The target is an SCP domain-containing protein from Deinococcus puniceus: MPALPPVPAAAPSRAESELLALVNEFRTSGTLYGDASLRVGTCAAAFSPRPPLGSAAPLAAAAQSHANYLGFNPYSGHSEVGGRPYFTGIGPAERLQVAHLPNAFAGLWPHLAAWGETAAYGYPTARSVLAAWLASPLHCAVLMNPEMTHVGVAYMDSSAAINHHVWVQVFAAYH

The starting nanobody, numbered sequentially along its chain: QVQLQESGGGLVQPGGSLRLSCAASGTTIRRRPFGWYRQAPGKERELVASINRALTIQYAESVEGRFTISRDNVKNTLYLQMNSLKPEDTAMYYCRDEFPLSWGQGTQVTVSS

Modelled complex:
């Protein structure tokens, strides 16, 4: 079964707007709601400010498509299995290529130099999912990477889903 | 054009280790995004590990802690070190140049007693 096109990016929900704001607070200040304690024992313990990330519609679309997949299928982290509902690509690279196919975004694709993805479920708040990602060395490294320029985020929860409180962030370095 | 040749697969007992190699020609792996994927019989391909220019490394949850992706820029070769192998790791393993999404030919890993 062919991959479905990615869901077009919509305006961020309240949860997604909070996550975007907290990611940029942590990158620039090393705090979440002014609390610096989450740096301790993480990749950010020796904190240096990072530039804030911009939003990019194709990243948000890739994040939303993957969040929908993770909500309605057995949890698979960064992978998707073809032939299942909401499939958009096996891994982040394929999903990003698909997300840049629309003419409005095709000009960005040649400039995409690097990416990273974070995913989780079962965290009811943006702060709680960020705390979990900061505690994970590889996720912390993606979040704090100084080469990243943009991010797209998604939060998905539905009474019909298998997995609840699904969060996905897709980071990219556009040069 | 771009050619990717995987090697290092084989038959191994549960708990064993293998190191897969992916030799690249027509492209350089230095600072470029690459990934390892696998396809078990009767299943779809799935992402196993990726590494990209930003030195971001990501793993499938099922292999994290057991598998390590790395590269040798001098040899222009991508590696996947697989430890503590389980029967469910049995699959054809593919490397892929993630940009512009070029596949290798694959190498078989079989974990069986």
């Amino acid at each position: 079964m062919p991959a479905l096109p990615p869901v077009p990016a919509a305006a961020p929900s309240r949860a997604e707007s909070e996550l975007l704001a907290l990611v940029n607070e942590f990158r620039t200040s090393g705090t979440l709601y002014g609390d610096a304690s989450l740096r301790v024992g993480t990749c950010a313990a020796a904190f240096s400010p990072r530039p804030p990330l911009g939003s990019a519609a194709p990243l948000a679309a890739a994040a939303q498509s993957h969040a929908n997949y993770l909500g309605f299928n057995p949890y698979s982290g960064h992978s998707e299995v073809g032939g299942r509902p909401y499939f958009t690509g096996i891994g982040p690279a394929e999903r990003l290529q698909v997300a840049h196919l629309p003419n409005a975004f095709a000009g960005l694709w040649p400039h995409l130099a690097a990416w990273g993805e974070t995913a989780a479920y079962g965290y009811p708040t943006a702060r709680s999912v960020l705390a979990a990602w900061l505690a994970s060395p590889l996720h912390c490294a993606v979040l704090m990477n100084p080469e990243m320029t943009h991010v797209g985020v998604a939060y998905m929860d539905s009474s019909a889903a298998i997995n609840h409180h699904v969060w996905v962030q897709v980071f990219a370095a556009y040069h | 054009q771009v050619q990717l040749q995987e090697s290092g697969g084989g038959l191994v007992q549960p708990g064993g280790s293998l190191r897969l190699s992916c030799a690249a020609s027509g492209t350089t792996i230095r600072r470029r995004p690459f990934g390892w994927y696998r396809q078990a019989p009767g299943k779809e391909r799935e992402l196993v590990a990726s590494i990209n220019r930003a030195l971001t490394i990501q793993y499938a949850e099922s292999v994290e802690g057991r598998f390590t992706i790395s590269r040798d820029n001098v040899k222009n070769t991508l590696y996947l070190q697989m430890n503590s192998l389980k029967p469910e790791d049995t699959a054809m393993y593919y490397c892929r140049d993630e940009f512009p999404l070029s596949w290798g030919q694959g190498t078989q890993v079989t974990v069986s007693s």

Every structure and binding outcome here is a computed prediction, not a measurement.

The binder's Pro33, in CDR1, rests against target Trp115. Would dropping Pro33→Ala from consideration mean missing a better binder?

Yes, it is predicted to bind better, and this mutant becomes the current lead. Ala33 still touches target Trp115, so the contacts do not explain the gain.

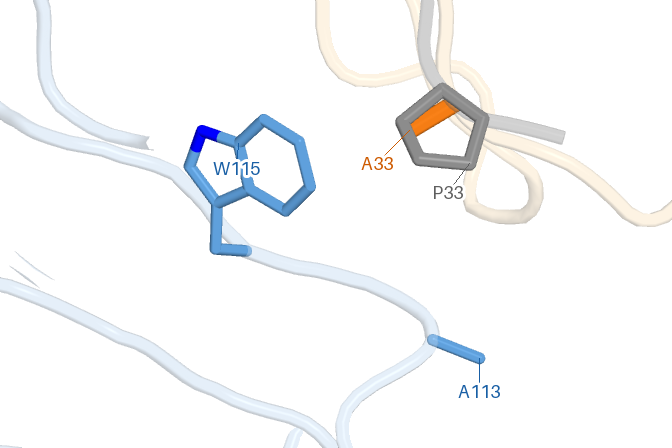
Pro33→Ala beside target Ala113 and Trp115, with the old side chain gray, the new one orange and target residues blue. Here and below, any dashes link polar atoms that lie close in one sampled model; only those that persist from model to model count as bonds in the text.

In CDR3, Arg96 forms a salt bridge with target Glu94, while Glu98 touches target Ala93 and Trp115. Does Arg96→Phe with Glu98→Asp outperform the current lead?

No, it underperforms badly in the prediction and is discarded. No reliable bound arrangement emerges. Phenylalanine cannot form the salt bridge, a plausible cause, although the shorter Asp98 may contribute.

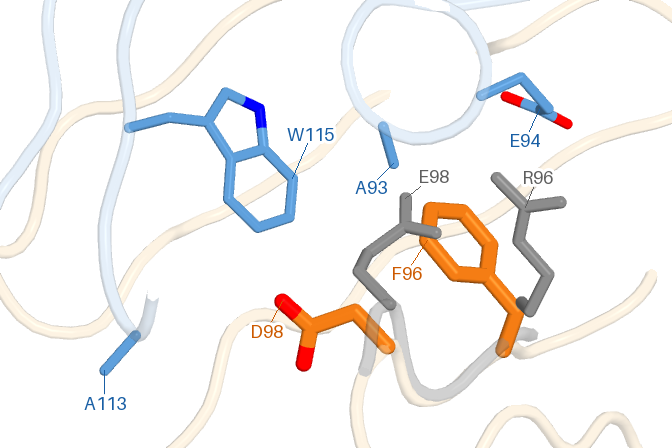
Arg96→Phe and Glu98→Asp, overlaid on the earlier pose, near target Ala93, Glu94 and Trp115.

Asn52, in CDR2, touches target Ala114 and hydrogen-bonds to the backbone of target Trp115. Phe99, in CDR3, meets target Trp109, Leu112 and Trp115. Do Asn52→Ser and Phe99→Met leave binding better or worse?

Better, by prediction, and both are kept. Ser52 still touches target Ala114, and Met99 retains both target tryptophans. Smaller or more flexible side chains may fit more easily, but neither edit can be credited alone.

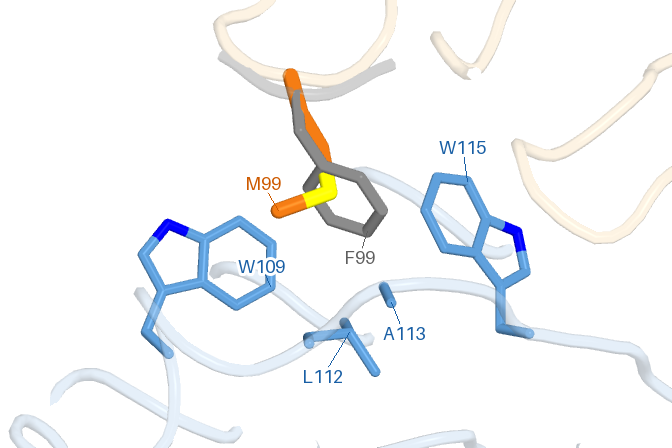
Phe99→Met with target Trp109, Leu112 and Trp115.

Neither Ile57 in CDR2 nor Pro100 in CDR3 touches the target consistently. Which direction does binding move with Ile57→Leu and Pro100→Thr?

Upward in the model, so both join the current lead. Leu57 only grazes target Val142, and Thr100 makes no lasting contact. Elsewhere some packing is lost, but the binder's Arg53 and Ala54 gain backbone-to-backbone hydrogen bonds with target Ala113, and its Glu98 backbone bonds to target Gln97. The benefit may come from the loops settling differently.

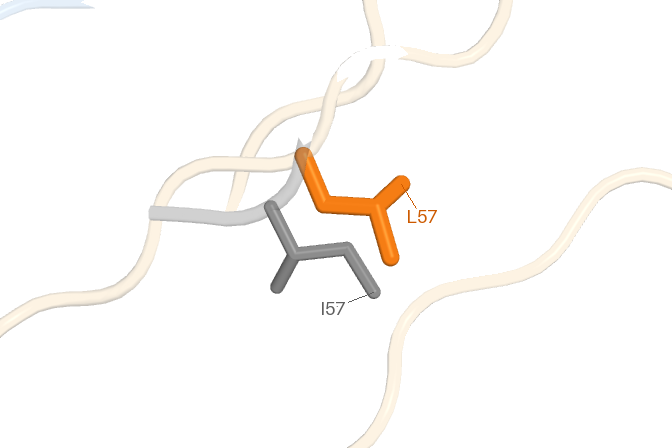
Ile57→Leu, with no target residue near enough to draw.

Gln58, in CDR2, lies against target His78 and Glu117, hydrogen-bonding to the former and to the latter's backbone. Does binding get worse or better with Gln58→Phe?

Much worse, the prediction says, so Gln58 stays. Phe58 touches only target His78, and the binder's Glu98 loses its bond to target Gln97. In this setting, the ring apparently cannot make up for glutamine's hydrogen bonds.

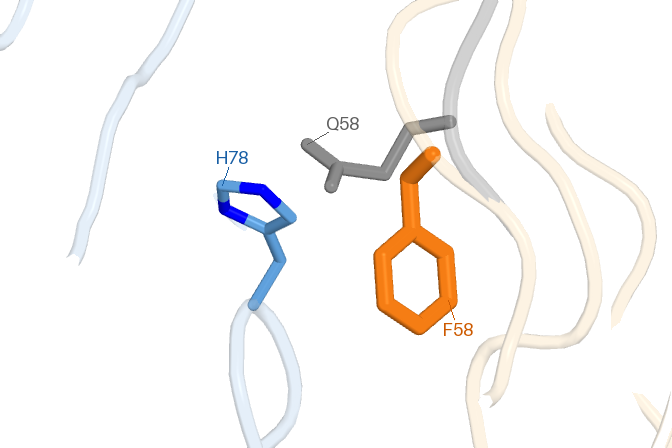
Gln58→Phe beside target His78, with the earlier binder overlaid on the new pose.

Ala54, in CDR2, pairs backbones with target Ala113, and Gln58 bonds to target His78 and Glu117. Does Ala54→Ser with Gln58→Asp sacrifice binding strength?

Yes, a great deal of predicted strength, and the mutant is set aside. Its position on the target is uncertain. Aspartate is shorter than glutamine and could repel target Glu117, though this pair does not isolate its effect.

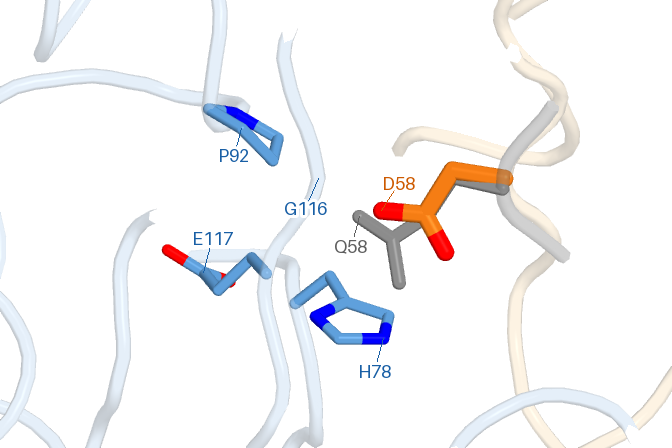
Gln58→Asp with target His78, Gly116 and Glu117.

Next to Ala54, which sits against target Ala113, the binder's Leu55 has no regular partner. Would passing over Ala54→Ser with Leu55→Gly mean missing a better binder?

Yes, modelled binding improves, and both edits are kept. Ser54 preserves the backbone pairing and adds hydrogen bonds to the target's Ala113 backbone and Glu147. Binder Thr56 also bonds to that glutamate, while binder Glu98 loses its bond to target Gln97. The new hydroxyl, glycine's flexibility or both may help. Serine's acceptance here casts further suspicion on Asp58 in the previous mutant.

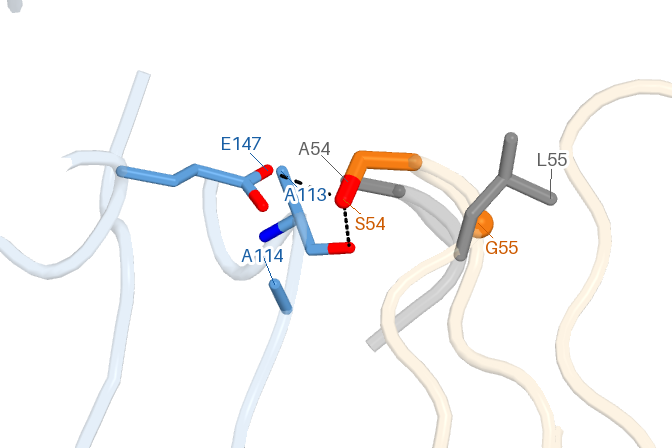
Ala54→Ser and Leu55→Gly near target Ala113, Ala114 and Glu147.

Arg53, in CDR2, hydrogen-bonds to the target backbone at Pro110, Leu112 and Ala113. Leu101, in CDR3, leans on target Glu94. Does Arg53→Tyr with Leu101→Pro outperform the current lead?

No, it is predicted to fall far short, and neither edit stays. The complex cannot be modelled with confidence. Tyrosine probably cannot reproduce arginine's bonds to backbone carbonyls, and proline may distort CDR3.

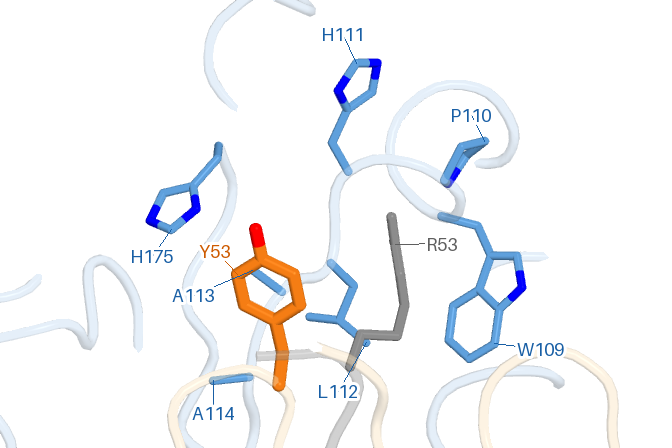
Arg53→Tyr along target Trp109 through Ala114, with target His175.

Ser54 bonds to target Ala113 and Glu147, while Gln58 bonds to target His78 and Glu117 and touches target Gly116. Do Ser54→Asp and Gln58→Phe leave binding better or worse?

Better, as computed, and both enter the current lead. Phe58 now lies across target His78, Gly116, Glu117 and Val142. Asp54 keeps the backbone pairing, although it and binder Thr56 no longer bond to target Glu147. Binder Ser52 shifts its bond from the target's Ala113 backbone to that of Trp115, and binder Glu64 gains one to the backbone of target Leu138.

Gln58→Phe alone was strongly disfavored earlier. The designs differ only in binder Asp54 and Gly55, which suggests that the altered loop lets the ring seat more fully.

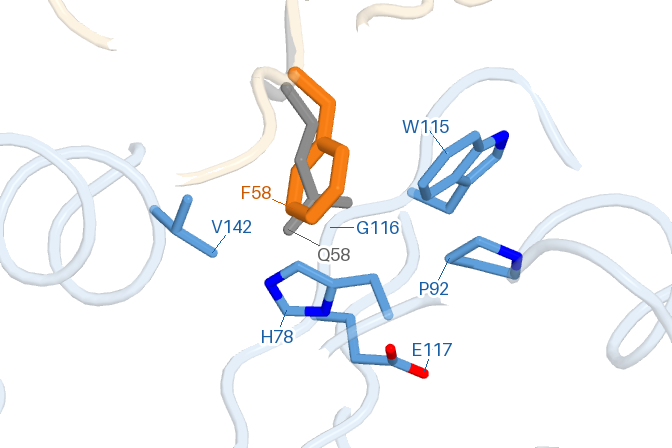
Gln58→Phe with target His78, Gly116, Glu117 and Val142.

Asp54 pairs with target Ala113, and Leu101 contacts target Glu94 and Gln97. Which direction does binding move with Asp54→Gln and Leu101→His?

Sharply downward in the prediction, so the current lead stands. With no trustworthy pose, the cause is open. A polar ring may fit poorly where leucine lay, or glutamine may unsettle CDR2.

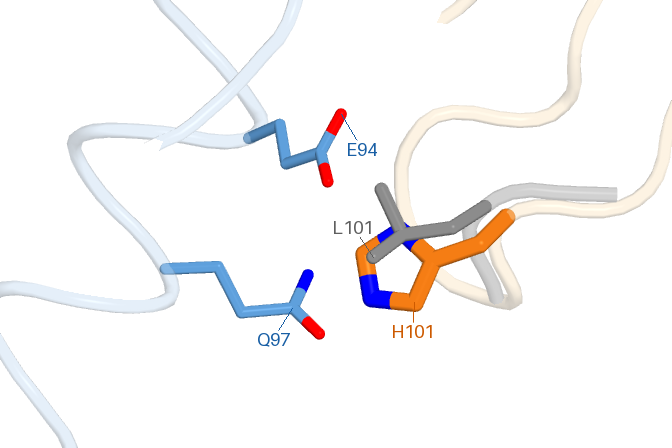
Leu101→His, overlaid on the earlier pose, beside target Glu94 and Gln97.

In CDR2, Arg53 bonds to the backbones of target Pro110 and Ala113, and Tyr59 brushes target Leu138. Does binding get worse or better with Arg53→Ile and Tyr59→His?

Far worse is the expectation, and both are rejected. Ile53 stays paired with target Ala113 but loses the bond to target Pro110, a likely cost. His59 still brushes the same leucine, and binder Glu61 gains a hydrogen bond to target His78 without rescuing the mutant.

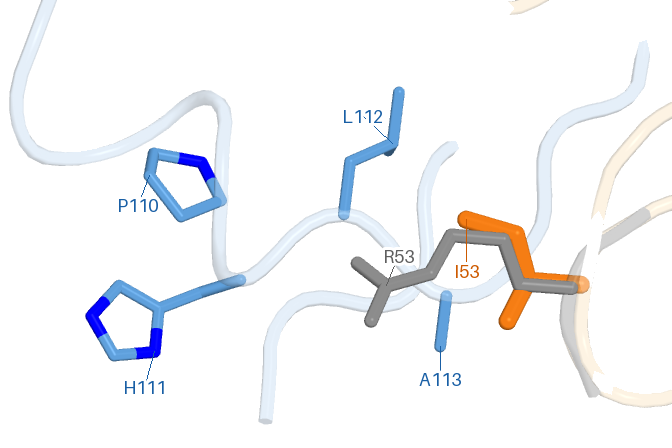
Arg53→Ile beside target Pro110 through Ala113.

Ser52 sits against target Ala114 and bonds to the backbone of target Trp115. Does Ser52→Tyr sacrifice binding strength?

Yes, predicted strength falls steeply, and serine stays. No convincing complex is found. Asparagine and serine were both accommodated here, so tyrosine is probably too bulky this close to the target's strand.

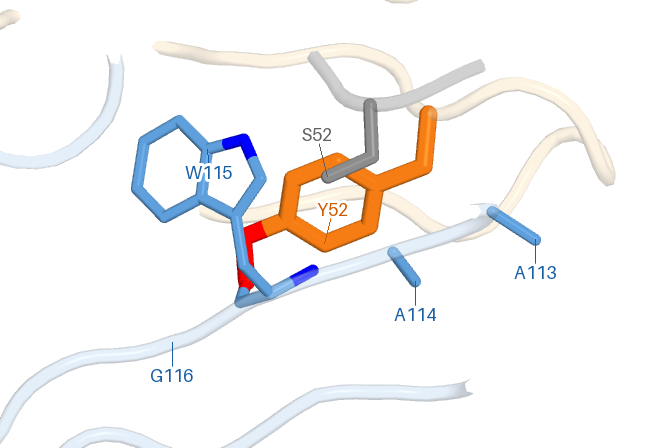
Ser52→Tyr beside target Ala113 through Gly116.

Also in CDR2, Ser50 lightly touches target Trp115, whose backbone binder Ser52 holds. Would dropping Ser50→Leu with Ser52→Trp mean missing a better binder?

No, computed binding declines greatly, so the pair is dropped. Again the placement is unreliable. Crowding at position 52 would agree with the tyrosine result, though Leu50 may add to it.

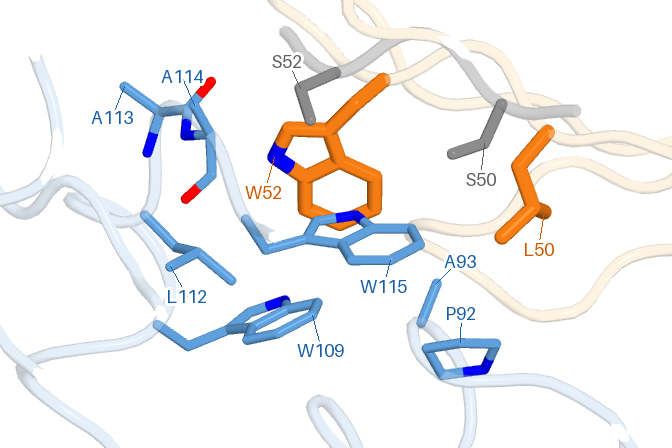
Ser50→Leu and Ser52→Trp near target Ala113, Ala114 and Trp115.

Arg53 still reaches the backbone of target Pro110 and pairs with target Ala113. Does Arg53→Ile by itself outperform the current lead?

No, it underperforms in the model, and arginine stays. As before, the backbone pairing survives and binder Glu61 gains a bond to target His78. Isoleucine's side chain cannot hydrogen-bond to target Pro110, which likely explains the decline. The larger fall with Tyr59→His included suggests that edit did additional harm, which the contacts do not explain.

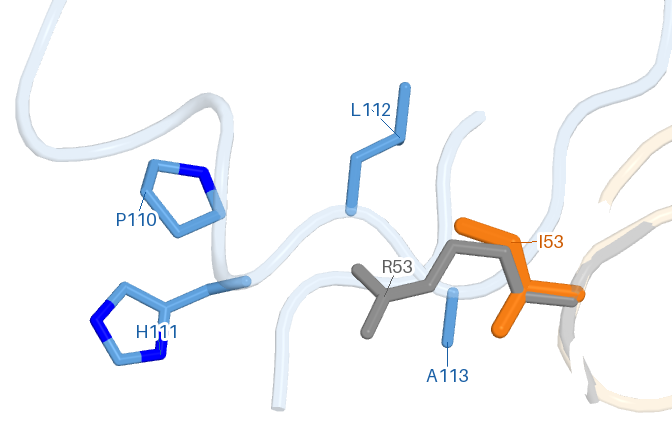
Arg53→Ile with target Pro110, His111, Leu112 and Ala113.

Asp54 pairs with target Ala113, and Phe58 covers target His78, Gly116, Glu117 and Val142. Do Asp54→Glu and Phe58→His leave binding better or worse?

Far worse, by prediction, and neither is kept. Glu54 gives up the pairing, touches target Ala114, bonds to target Asn145 and comes close to the like charge of target Glu147. His58 gains contact with target Trp115 and a bond to the target's Glu117 backbone, but loses target Val142. Binder Ser52 loses its hold on the strand, and binder Leu47 leaves target Pro92. Repulsion may displace CDR2, although the two edits' effects cannot be separated.

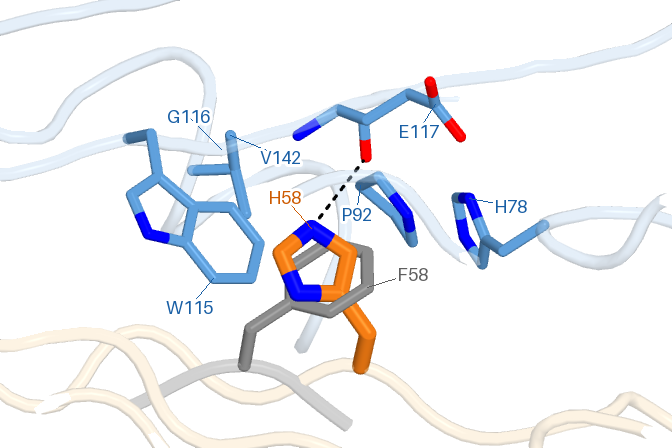
Phe58→His with target His78, Trp115, Glu117 and Val142.

Arg53 bonds to target Pro110 and Ala113, and Arg96 forms the salt bridge with target Glu94. Which direction does binding move with Arg53→Gly and Arg96→Ala?

Steeply downward, as modelled, so both arginines remain. No dependable pose results. Removing side chains that anchor separate loops is the likely reason, with each one's share unknown.

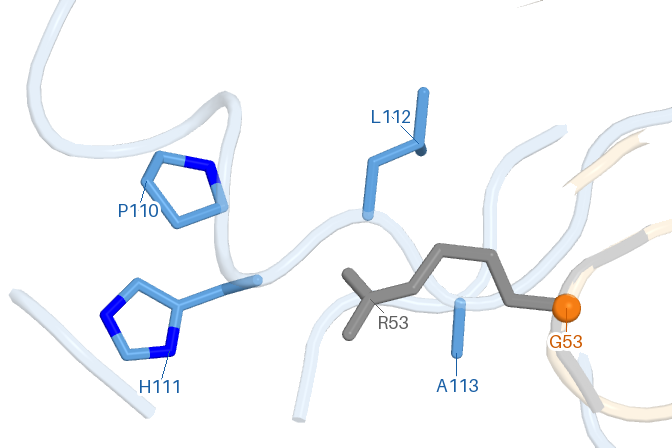
Arg53→Gly, overlaid on the earlier pose, beside target Pro110 through Ala113.

The best design overall carries Pro33→Ala, Asn52→Ser, Ala54→Asp, Leu55→Gly, Ile57→Leu, Gln58→Phe, Phe99→Met and Pro100→Thr. It has a confidently modelled interface and is predicted to bind far better than the start.

Its sequence is: QVQLQESGGGLVQPGGSLRLSCAASGTTIRRRAFGWYRQAPGKERELVASISRDGTLFYAESVEGRFTISRDNVKNTLYLQMNSLKPEDTAMYYCRDEMTLSWGQGTQVTVSS

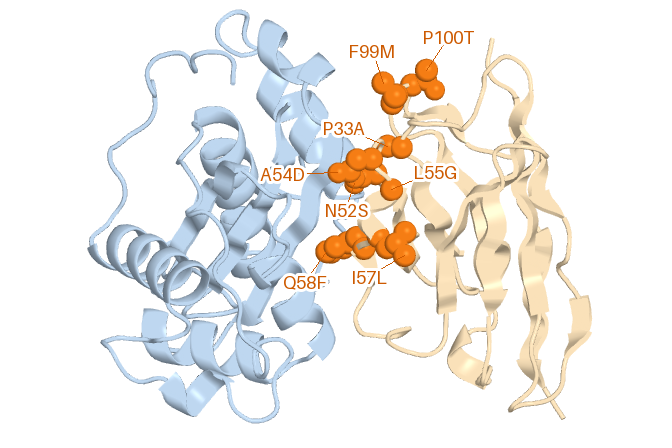
The final complex, with the target pale blue, the binder pale orange and side chains that differ from the start as orange spheres.

Against this target, the predictions favor a CDR2 that fits closely along the target strand from Ala113 to Glu117. On the binder, that means a small polar residue at 52, arginine at 53 to reach the target's Pro110 backbone, and a short side chain at 54 that preserves backbone pairing with target Ala113. Binder position 58 takes either a hydrogen-bonding glutamine or, alongside Asp54 and Gly55, a phenylalanine spanning target His78 and Val142.

In CDR3, they favor keeping the positive Arg96 opposite target Glu94 and the aliphatic Leu101 against target Glu94 and Gln97. The unedited framework adds contacts, including binder Tyr37 and Trp103 on target Ile90. The predictions argue against bulky aromatics at 52 and against replacing Arg53. Less certainly, because these edits came in pairs, they disfavor losing Arg96 or Leu101, histidine at 59, and acids such as Glu54 or Asp58 that could approach the target's glutamates.